# A minibinder for 2-phospho-L-lactate guanylyltransferase

The target is 2-phospho-L-lactate guanylyltransferase from Actinomycetota.

Target sequence: MTAFMRDRIALVPLKSFATAKQRLRAHLSDGATAQLVEELALGVLVACRPLTTWIVTDDEDIEEFAALHGLTAFRPSHQGLNEGVSEAYLKASEQFAHVVIIHADLAQPENLGLFEFGDSISLFTDHLGLGSNVLALPTGMDFKFQYGPDSANCHIAESRRQGIEPHVIKDSPWRFDIDSPEDLPAT

Starting binder sequence: MTEEEAEKRQAELFEIFLKHAKGGKIEKFVKESEEFIKTVEKQGIELVYFSFLKILARIVRREQEARQ

Predicted starting complex, target first:
């Protein structure tokens, strides 16, 4: 009985910088687009401090990026976002009582690592209530991650299947993510 | 500048970017964004997309400098 579980870890899924944000490439060179994705991701990762943070990725360039910034990459053995998050969640359960899973492209990522997420399930959606921009939950659950279209509703339903009413926050500072030109404010 | 004026101005800057980014001739976006960023930071106005605007302006300036 000498091991203590750490309180919370941040998991940040991150795909290749070279192929991300394809709709923005109509407005930026390929190099500039890759740099934008990298800097958005770094903004999220810095904002996760002082939480222990794993970048969840199977991309060698992102592993190199992680190493350059003194960050830990977790490499899943299965392809796919949901599969990778599930593997990282399971691995995290060996050391941590809670996780927070965070999109790498938040427009306003400040204070992620300083926020008190609580001990239950909290879901911070995008501004439309459709995506799962920040999802905090305890470890040790058989939780089915369902990132993709309508993920907020999927994760609410899964929380209830686990017997837990989630705290759903639609109006958080983290509700805006940058995926395409249509996500930017207009006059 | 009021918060409402700042929100409108930020949206205008993004429109300038979207209209002119491809092609690399976006001097107006860069100059006006840098001036706007300084004003917002000095006044302490909180804007939702402000961190993104700062990143974008820096990247576009760097790309412009690389082409000169």
């Amino acid at each position: 009985m000498t091991a203590f579980m750490r309180d919370r870890i941040a998991l940040v899924p991150l795909k290749s910088f070279a192929t991300a944000k394809q709709r923005l490439r109509a407005h930026l060179s390929d190099g500039a687009t890759a740099q934008l994705v990298e800097e958005l991701a770094l903004g999220v990762l810095v904002a996760c401090r002082p939480l222990t943070t794993w970048i969840v990725t199977d991309d060698e360039d992102i592993e190199e990026f992680a190493a350059l910034h003194g960050l830990t990459a977790f490499r899943p053995s299965h392809q796919g976002l949901n599969e990778g998050v599930s593997e990282a969640y399971l691995k995290a359960s060996e050391q941590f009582a809670h996780v927070v899973i965070i999109h790498a492209d938040l427009a306003q990522p400040e204070n992620l690592g300083l926020f008190e997420f609580g001990d239950s399930i909290s879901l911070f959606t995008d501004h439309l209530g459709l995506g799962s921009n920040v999802l905090a939950l305890p470890t040790g659950m058989d939780f089915k991650f369902q990132y993709g279209p309508d993920s907020a509703n999927c994760h609410i339903a899964e929380s209830r299947r686990q017997g837990i009413e989630p705290h759903v926050i639609k109006d958080s500072p983290w509700r805006f993510d940058i995926d395409s030109p249509e996500d930017l404010p207009a006059t | 500048m009021t918060e409402e004026e700042a929100e409108k101005r930020q949206a205008e800057l993004f429109e300038i970017f979207l209209k002119h980014a491809k092609g690399g001739k976006i001097e107006k976006f860069v100059k006006e964004s840098e001036e706007f960023i300084k004003t917002v930071e000095k006044q302490g106005i909180e804007l939702v997309y402000f961190s993104f605007l700062k990143i974008l302006a820096r990247i576009v300036r760097r790309e412009q400098e690389a082409r000169q």

All structures and binding effects described here are computed predictions rather than measurements.

## Helices 1 and 3 against the target's nonpolar surface

Step 1 makes I59->V and V60->L in binder helix 3. I59 rests against target A32, Q35, L36 and E39, while V60 only grazes target L28. Against the target, the pair makes for a better predicted binder and becomes the baseline, the design that further mutations build on.

V59 keeps target A32 and Q35, and L60 settles onto target L28. Binder I55 also gains target L36, and binder L56 gains target L28. Trimming one side chain and lengthening the next may seat the helix better, though neither mutation can be credited alone.

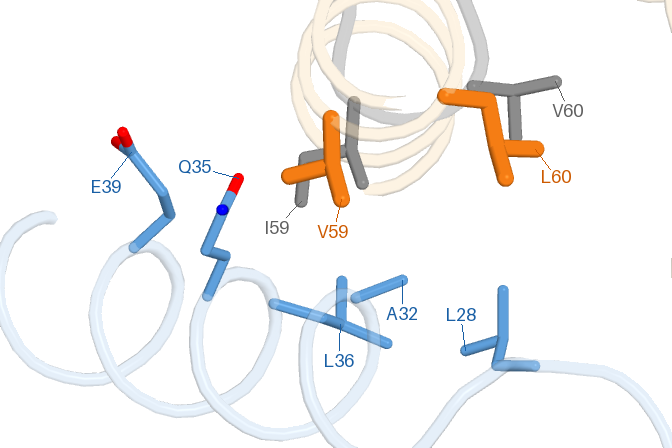
I59->V and V60->L near target L28, A32, Q35, L36 and E39, with old side chains gray, new ones orange and target residues blue. Throughout, dashed lines are the polar contacts of just the one model drawn; some don't hold up in repeat predictions, and the text doesn't count them.

Step 2 makes A11->L and A21->T in binder helix 1. A11 lies against target P185, A186 and T187, and A21 against target H27. The binder carrying both is predicted to match the baseline, so neither is kept.

L11 meets the same partners, while T21 only brushes target H27. Binder F52 gains target A107, but binder E12 loses target T187 and binder L56 loses target L28. The added bulk seems merely to redistribute contact.

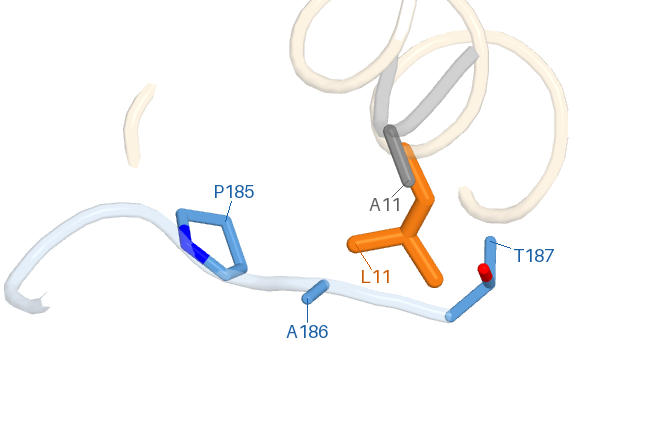
A11->L beside target P185, A186 and T187.

Step 3 combines F14->V in helix 1 with F52->D in helix 3. F14 covers target L184 and P185, and F52 sits among target L36, L40, I178 and L184. These mutations strongly disfavor predicted binding and are dropped.

No reliable bound arrangement emerges. Burying aspartate's charge among hydrocarbons is probably costly, and valine has less reach than phenylalanine, but the two effects cannot be separated.

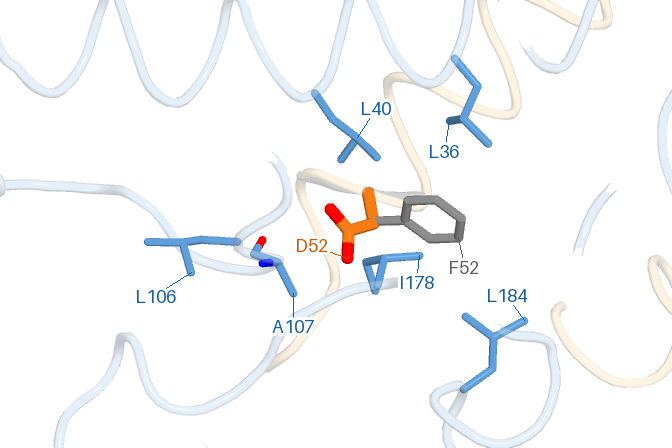
F52->D laid onto the baseline pose, with target L36, L40, L106, A107, I178 and L184.

Step 4 makes L60->F, replacing the binder leucine that leans on target L28. Taken alone, this variant is expected to bind less tightly than the baseline, so L60 stays.

F60 reaches target A32 as well as L28. However, binder F17 loses its packing against target H27, binder L18 loses its backbone hydrogen bond to that histidine, and binder L56 leaves target L28. The ring may be too bulky to fit without displacing its neighbors.

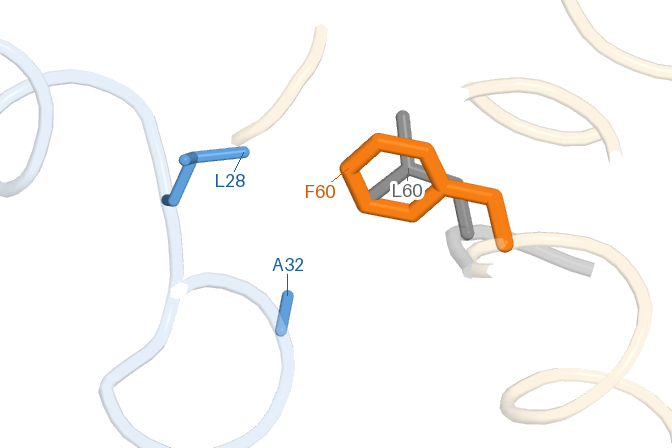
L60->F beside target L28 and A32.

## The rim of the interface

Step 5 makes K22->P in binder helix 1, where the lysine lies along target A26 and H27. The mutation makes for a far worse predicted binder and is discarded.

The variant cannot be placed on the target with confidence. Proline lacks a backbone amide hydrogen and restricts backbone angles, so it may distort this end of the helix.

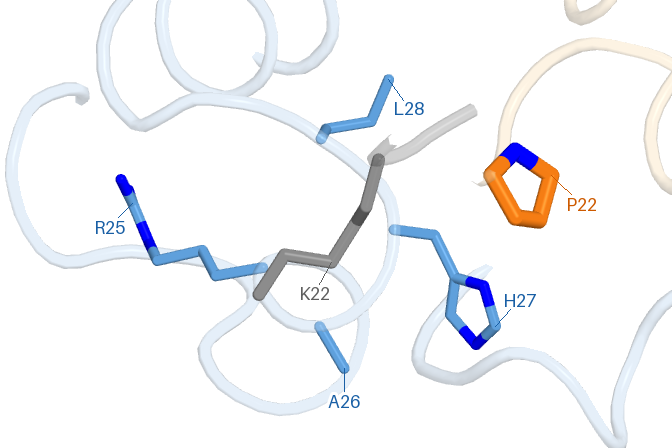
K22->P laid onto the baseline pose, with target R25, A26, H27 and L28.

Step 6 pairs E15->L in helix 1 with V48->P in the loop before helix 3. E15 touches target T187 and hydrogen-bonds to it, including its backbone, while V48 contacts target F176. The binder carrying both equals the baseline in modelled binding, and the baseline stands.

L15 loses those hydrogen bonds and only skims target A186, while P48 keeps target F176. Binder F14 gains target A186, but binder A11, E12 and K22 lose target P185, T187 and H27, respectively. The loop apparently accommodates proline and E15's bonds look dispensable, although opposing effects could be cancelling.

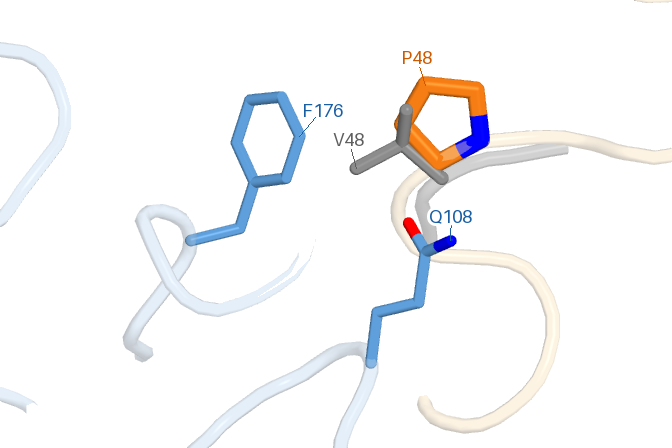
V48->P beside target Q108 and F176.

Step 7 makes E63->D, shortening a binder helix 3 side chain that hydrogen-bonds to target S29. The mutation has a neutral influence on predicted binding and is not kept.

D63 rests on target A32 instead. Binder F14 gains target A186, binder A11 and K22 lose target P185 and A26, respectively, and binder E15 loses a hydrogen bond to target T187. The bond to target S29 may be worth little, or the new packing may compensate for it.

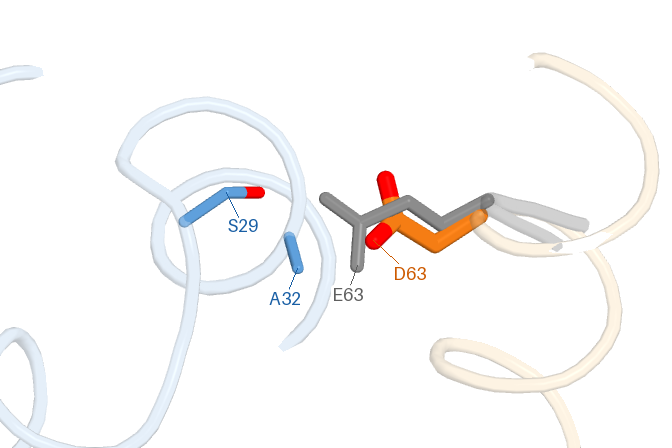
E63->D beside target S29 and A32.

Step 8 combines F14->M with E63->T. Binder F14 lies over target L184 and P185, and binder E63 bonds to target S29. This variant is expected to bind far less tightly than the baseline and is set aside.

There is no dependable complex to inspect. Since step 7 gives up the hydrogen bond without penalty, suspicion falls on losing the F14 ring. Yet threonine also removes a charge and suits helices poorly, so either mutation could be responsible.

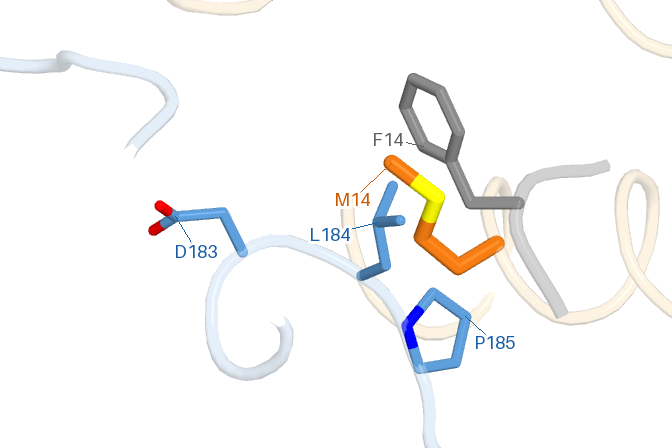
F14->M beside target D183, L184 and P185.

Step 9 makes R62->Y in binder helix 3, where the arginine forms a salt bridge with target E39. The exchange makes for a much poorer predicted binder, so R62 remains.

The prediction settles on no convincing pose. Tyrosine cannot supply a positive charge opposite the glutamate, which suggests that the salt bridge matters.

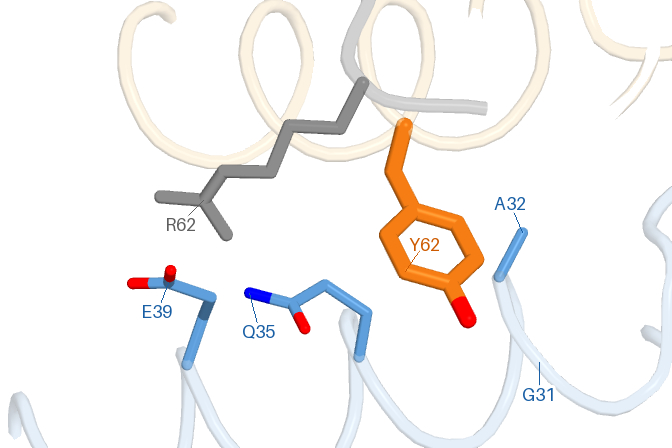
R62->Y beside target G31, A32, Q35 and E39.

## Around target H27 and L28, and along binder helix 3

Step 10 makes F17->W in binder helix 1. F17 contacts target H27, L28 and L184. The binder carrying tryptophan is predicted to outperform the baseline and takes its place.

W17 keeps all those partners and adds a hydrogen bond to the backbone of target H27. Binder L18 loses its own backbone bond to that histidine and its contact with target L184, and binder K22 leaves target A26. The likely advantage is that tryptophan preserves aromatic packing while offering a ring NH, a donor that phenylalanine lacks.

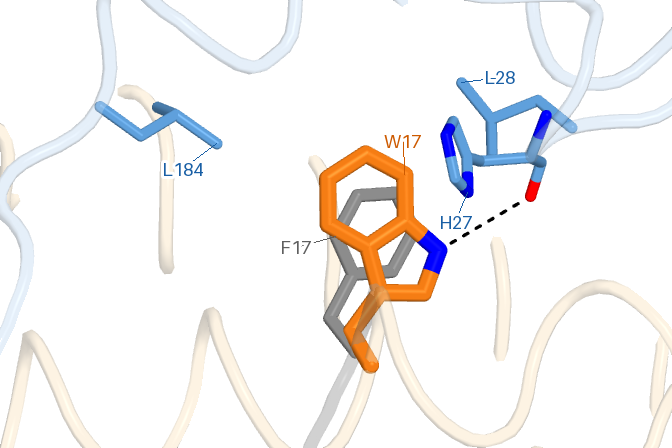
F17->W beside target H27, L28 and L184.

Step 11 makes L60->I, again changing the binder leucine against target L28. The mutation neither favors nor disfavors computed binding, and leucine is retained.

I60 still meets target L28. Alongside step 4, this suggests that moderate size matters more here than where the side chain branches.

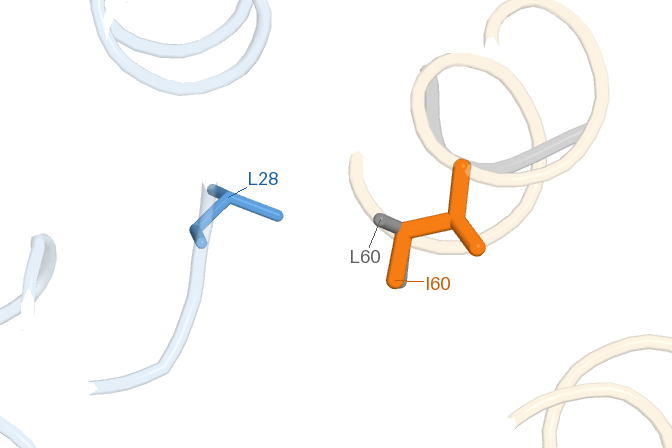
L60->I beside target L28.

Step 12 makes L53->F at a binder helix 3 position without lasting target contact. Taken alone, this variant is predicted to bind about as tightly as the baseline and is not adopted.

F53 likewise finds no consistent partner, though binder L18 regains target L184. The ring probably lies too far from the target to contribute.

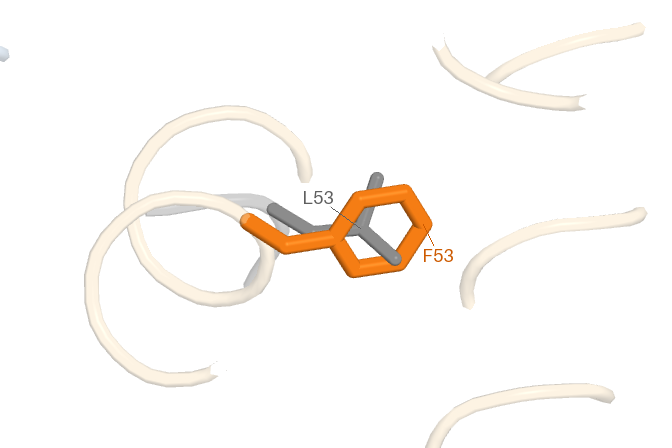
L53->F, with no target residue close enough to be drawn.

## The target's C-terminal stretch and the surface near A107

Step 13 makes E12->Q in binder helix 1, where the glutamate touches target T187. The mutation makes for a far weaker predicted binder and is rejected.

No trustworthy pose results, and the contacts do not explain why, since steps 2 and 6 lose the same contact without penalty. The negative charge might matter to the binder's own helix or to longer-range attraction.

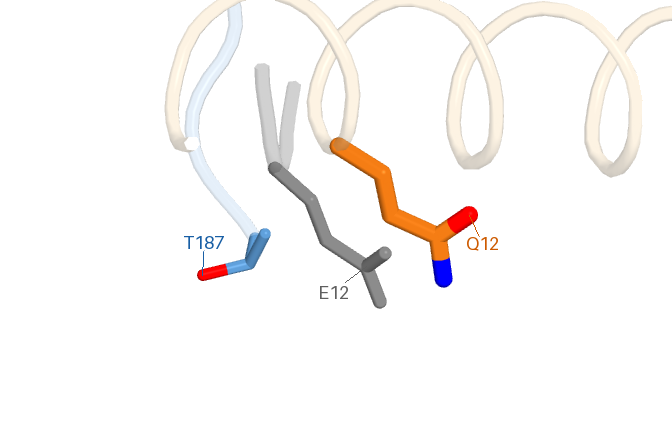
E12->Q laid onto the baseline pose, with target T187.

Step 14 makes S51->N in binder helix 3, where serine lightly touches target A107 and E110. The binder carrying asparagine surpasses the baseline in predicted binding and becomes the new baseline.

N51 itself only grazes target A107, while binder V48 gains target Q108. The benefit may be indirect, through better seating of the adjoining binder loop.

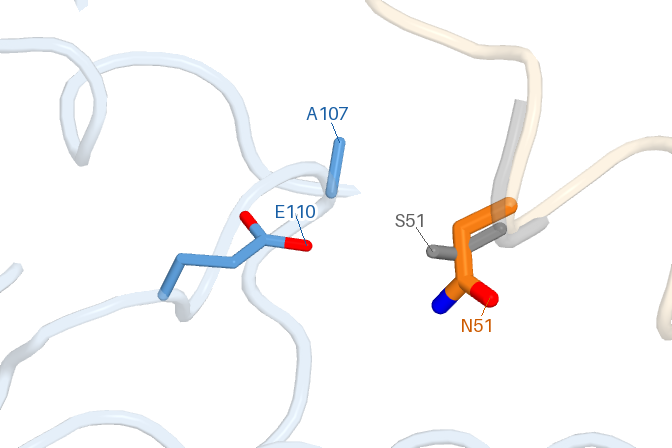
S51->N beside target A107 and E110.

Step 15 combines L18->N with F52->Y. Binder L18 contacts target H27 and P181 and, in this baseline, makes a backbone hydrogen bond to that histidine. Binder F52 nestles among target L36, L40, I178 and L184. Together the mutations heavily disfavor predicted binding and are not carried forward.

The variant's placement is too uncertain to give contacts. Both mutations put polar groups at largely nonpolar sites, where they may shed water without finding a bonding partner. Neither is tested alone.

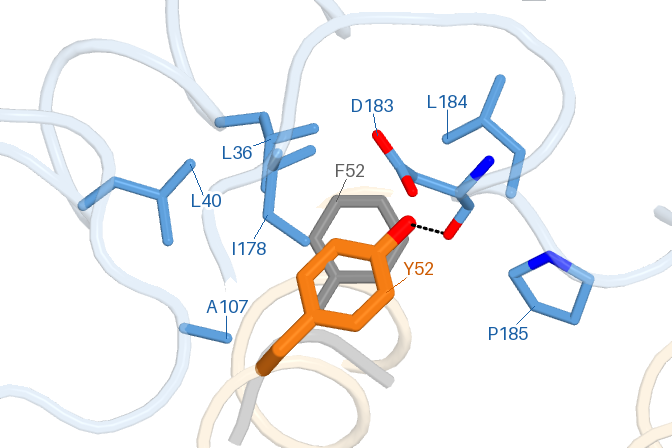
F52->Y laid onto the baseline pose, with target residues including L36, L40, I178 and L184.

## The whole interface

The best design carries F17->W, S51->N, I59->V and V60->L. It has a confidently modelled interface and is predicted to bind far better than the start.

Final binder sequence: MTEEEAEKRQAELFEIWLKHAKGGKIEKFVKESEEFIKTVEKQGIELVYFNFLKILARVLRREQEARQ

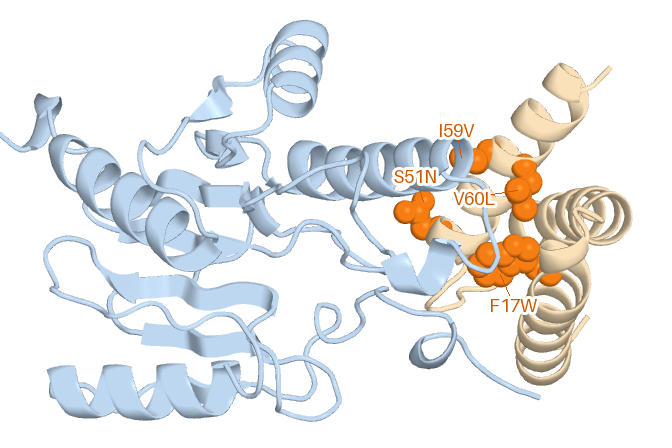
The final complex, with the target pale blue, the binder pale orange and side chains that differ from the start as orange spheres.

The predictions favor a nonpolar center, with binder F52 against target L36, L40, I178 and L184, and binder F14 over target L184 and P185. The case for both rings rests on their contacts and on paired mutations. Binder Y49 and I55 extend this surface but are never varied.

Around that center, they favor an aromatic hydrogen-bond donor, tryptophan, at binder position 17 for the backbone of target H27, and asparagine at 51. They also favor valine at 59 together with leucine or isoleucine at 60, which faces target L28. Opposite target E39, they support keeping the positive charge of binder R62, alongside the untested R58.

They argue against proline at binder position 22, phenylalanine at 60, tyrosine at 62, glutamine at 12 and, less certainly, polar replacements at 18 and 52 or loss of the ring at 14. The mutations tried at 11, 15, 21, 48 and 53, and aspartate at 63, are tolerated in the variants tested but bring no predicted gain.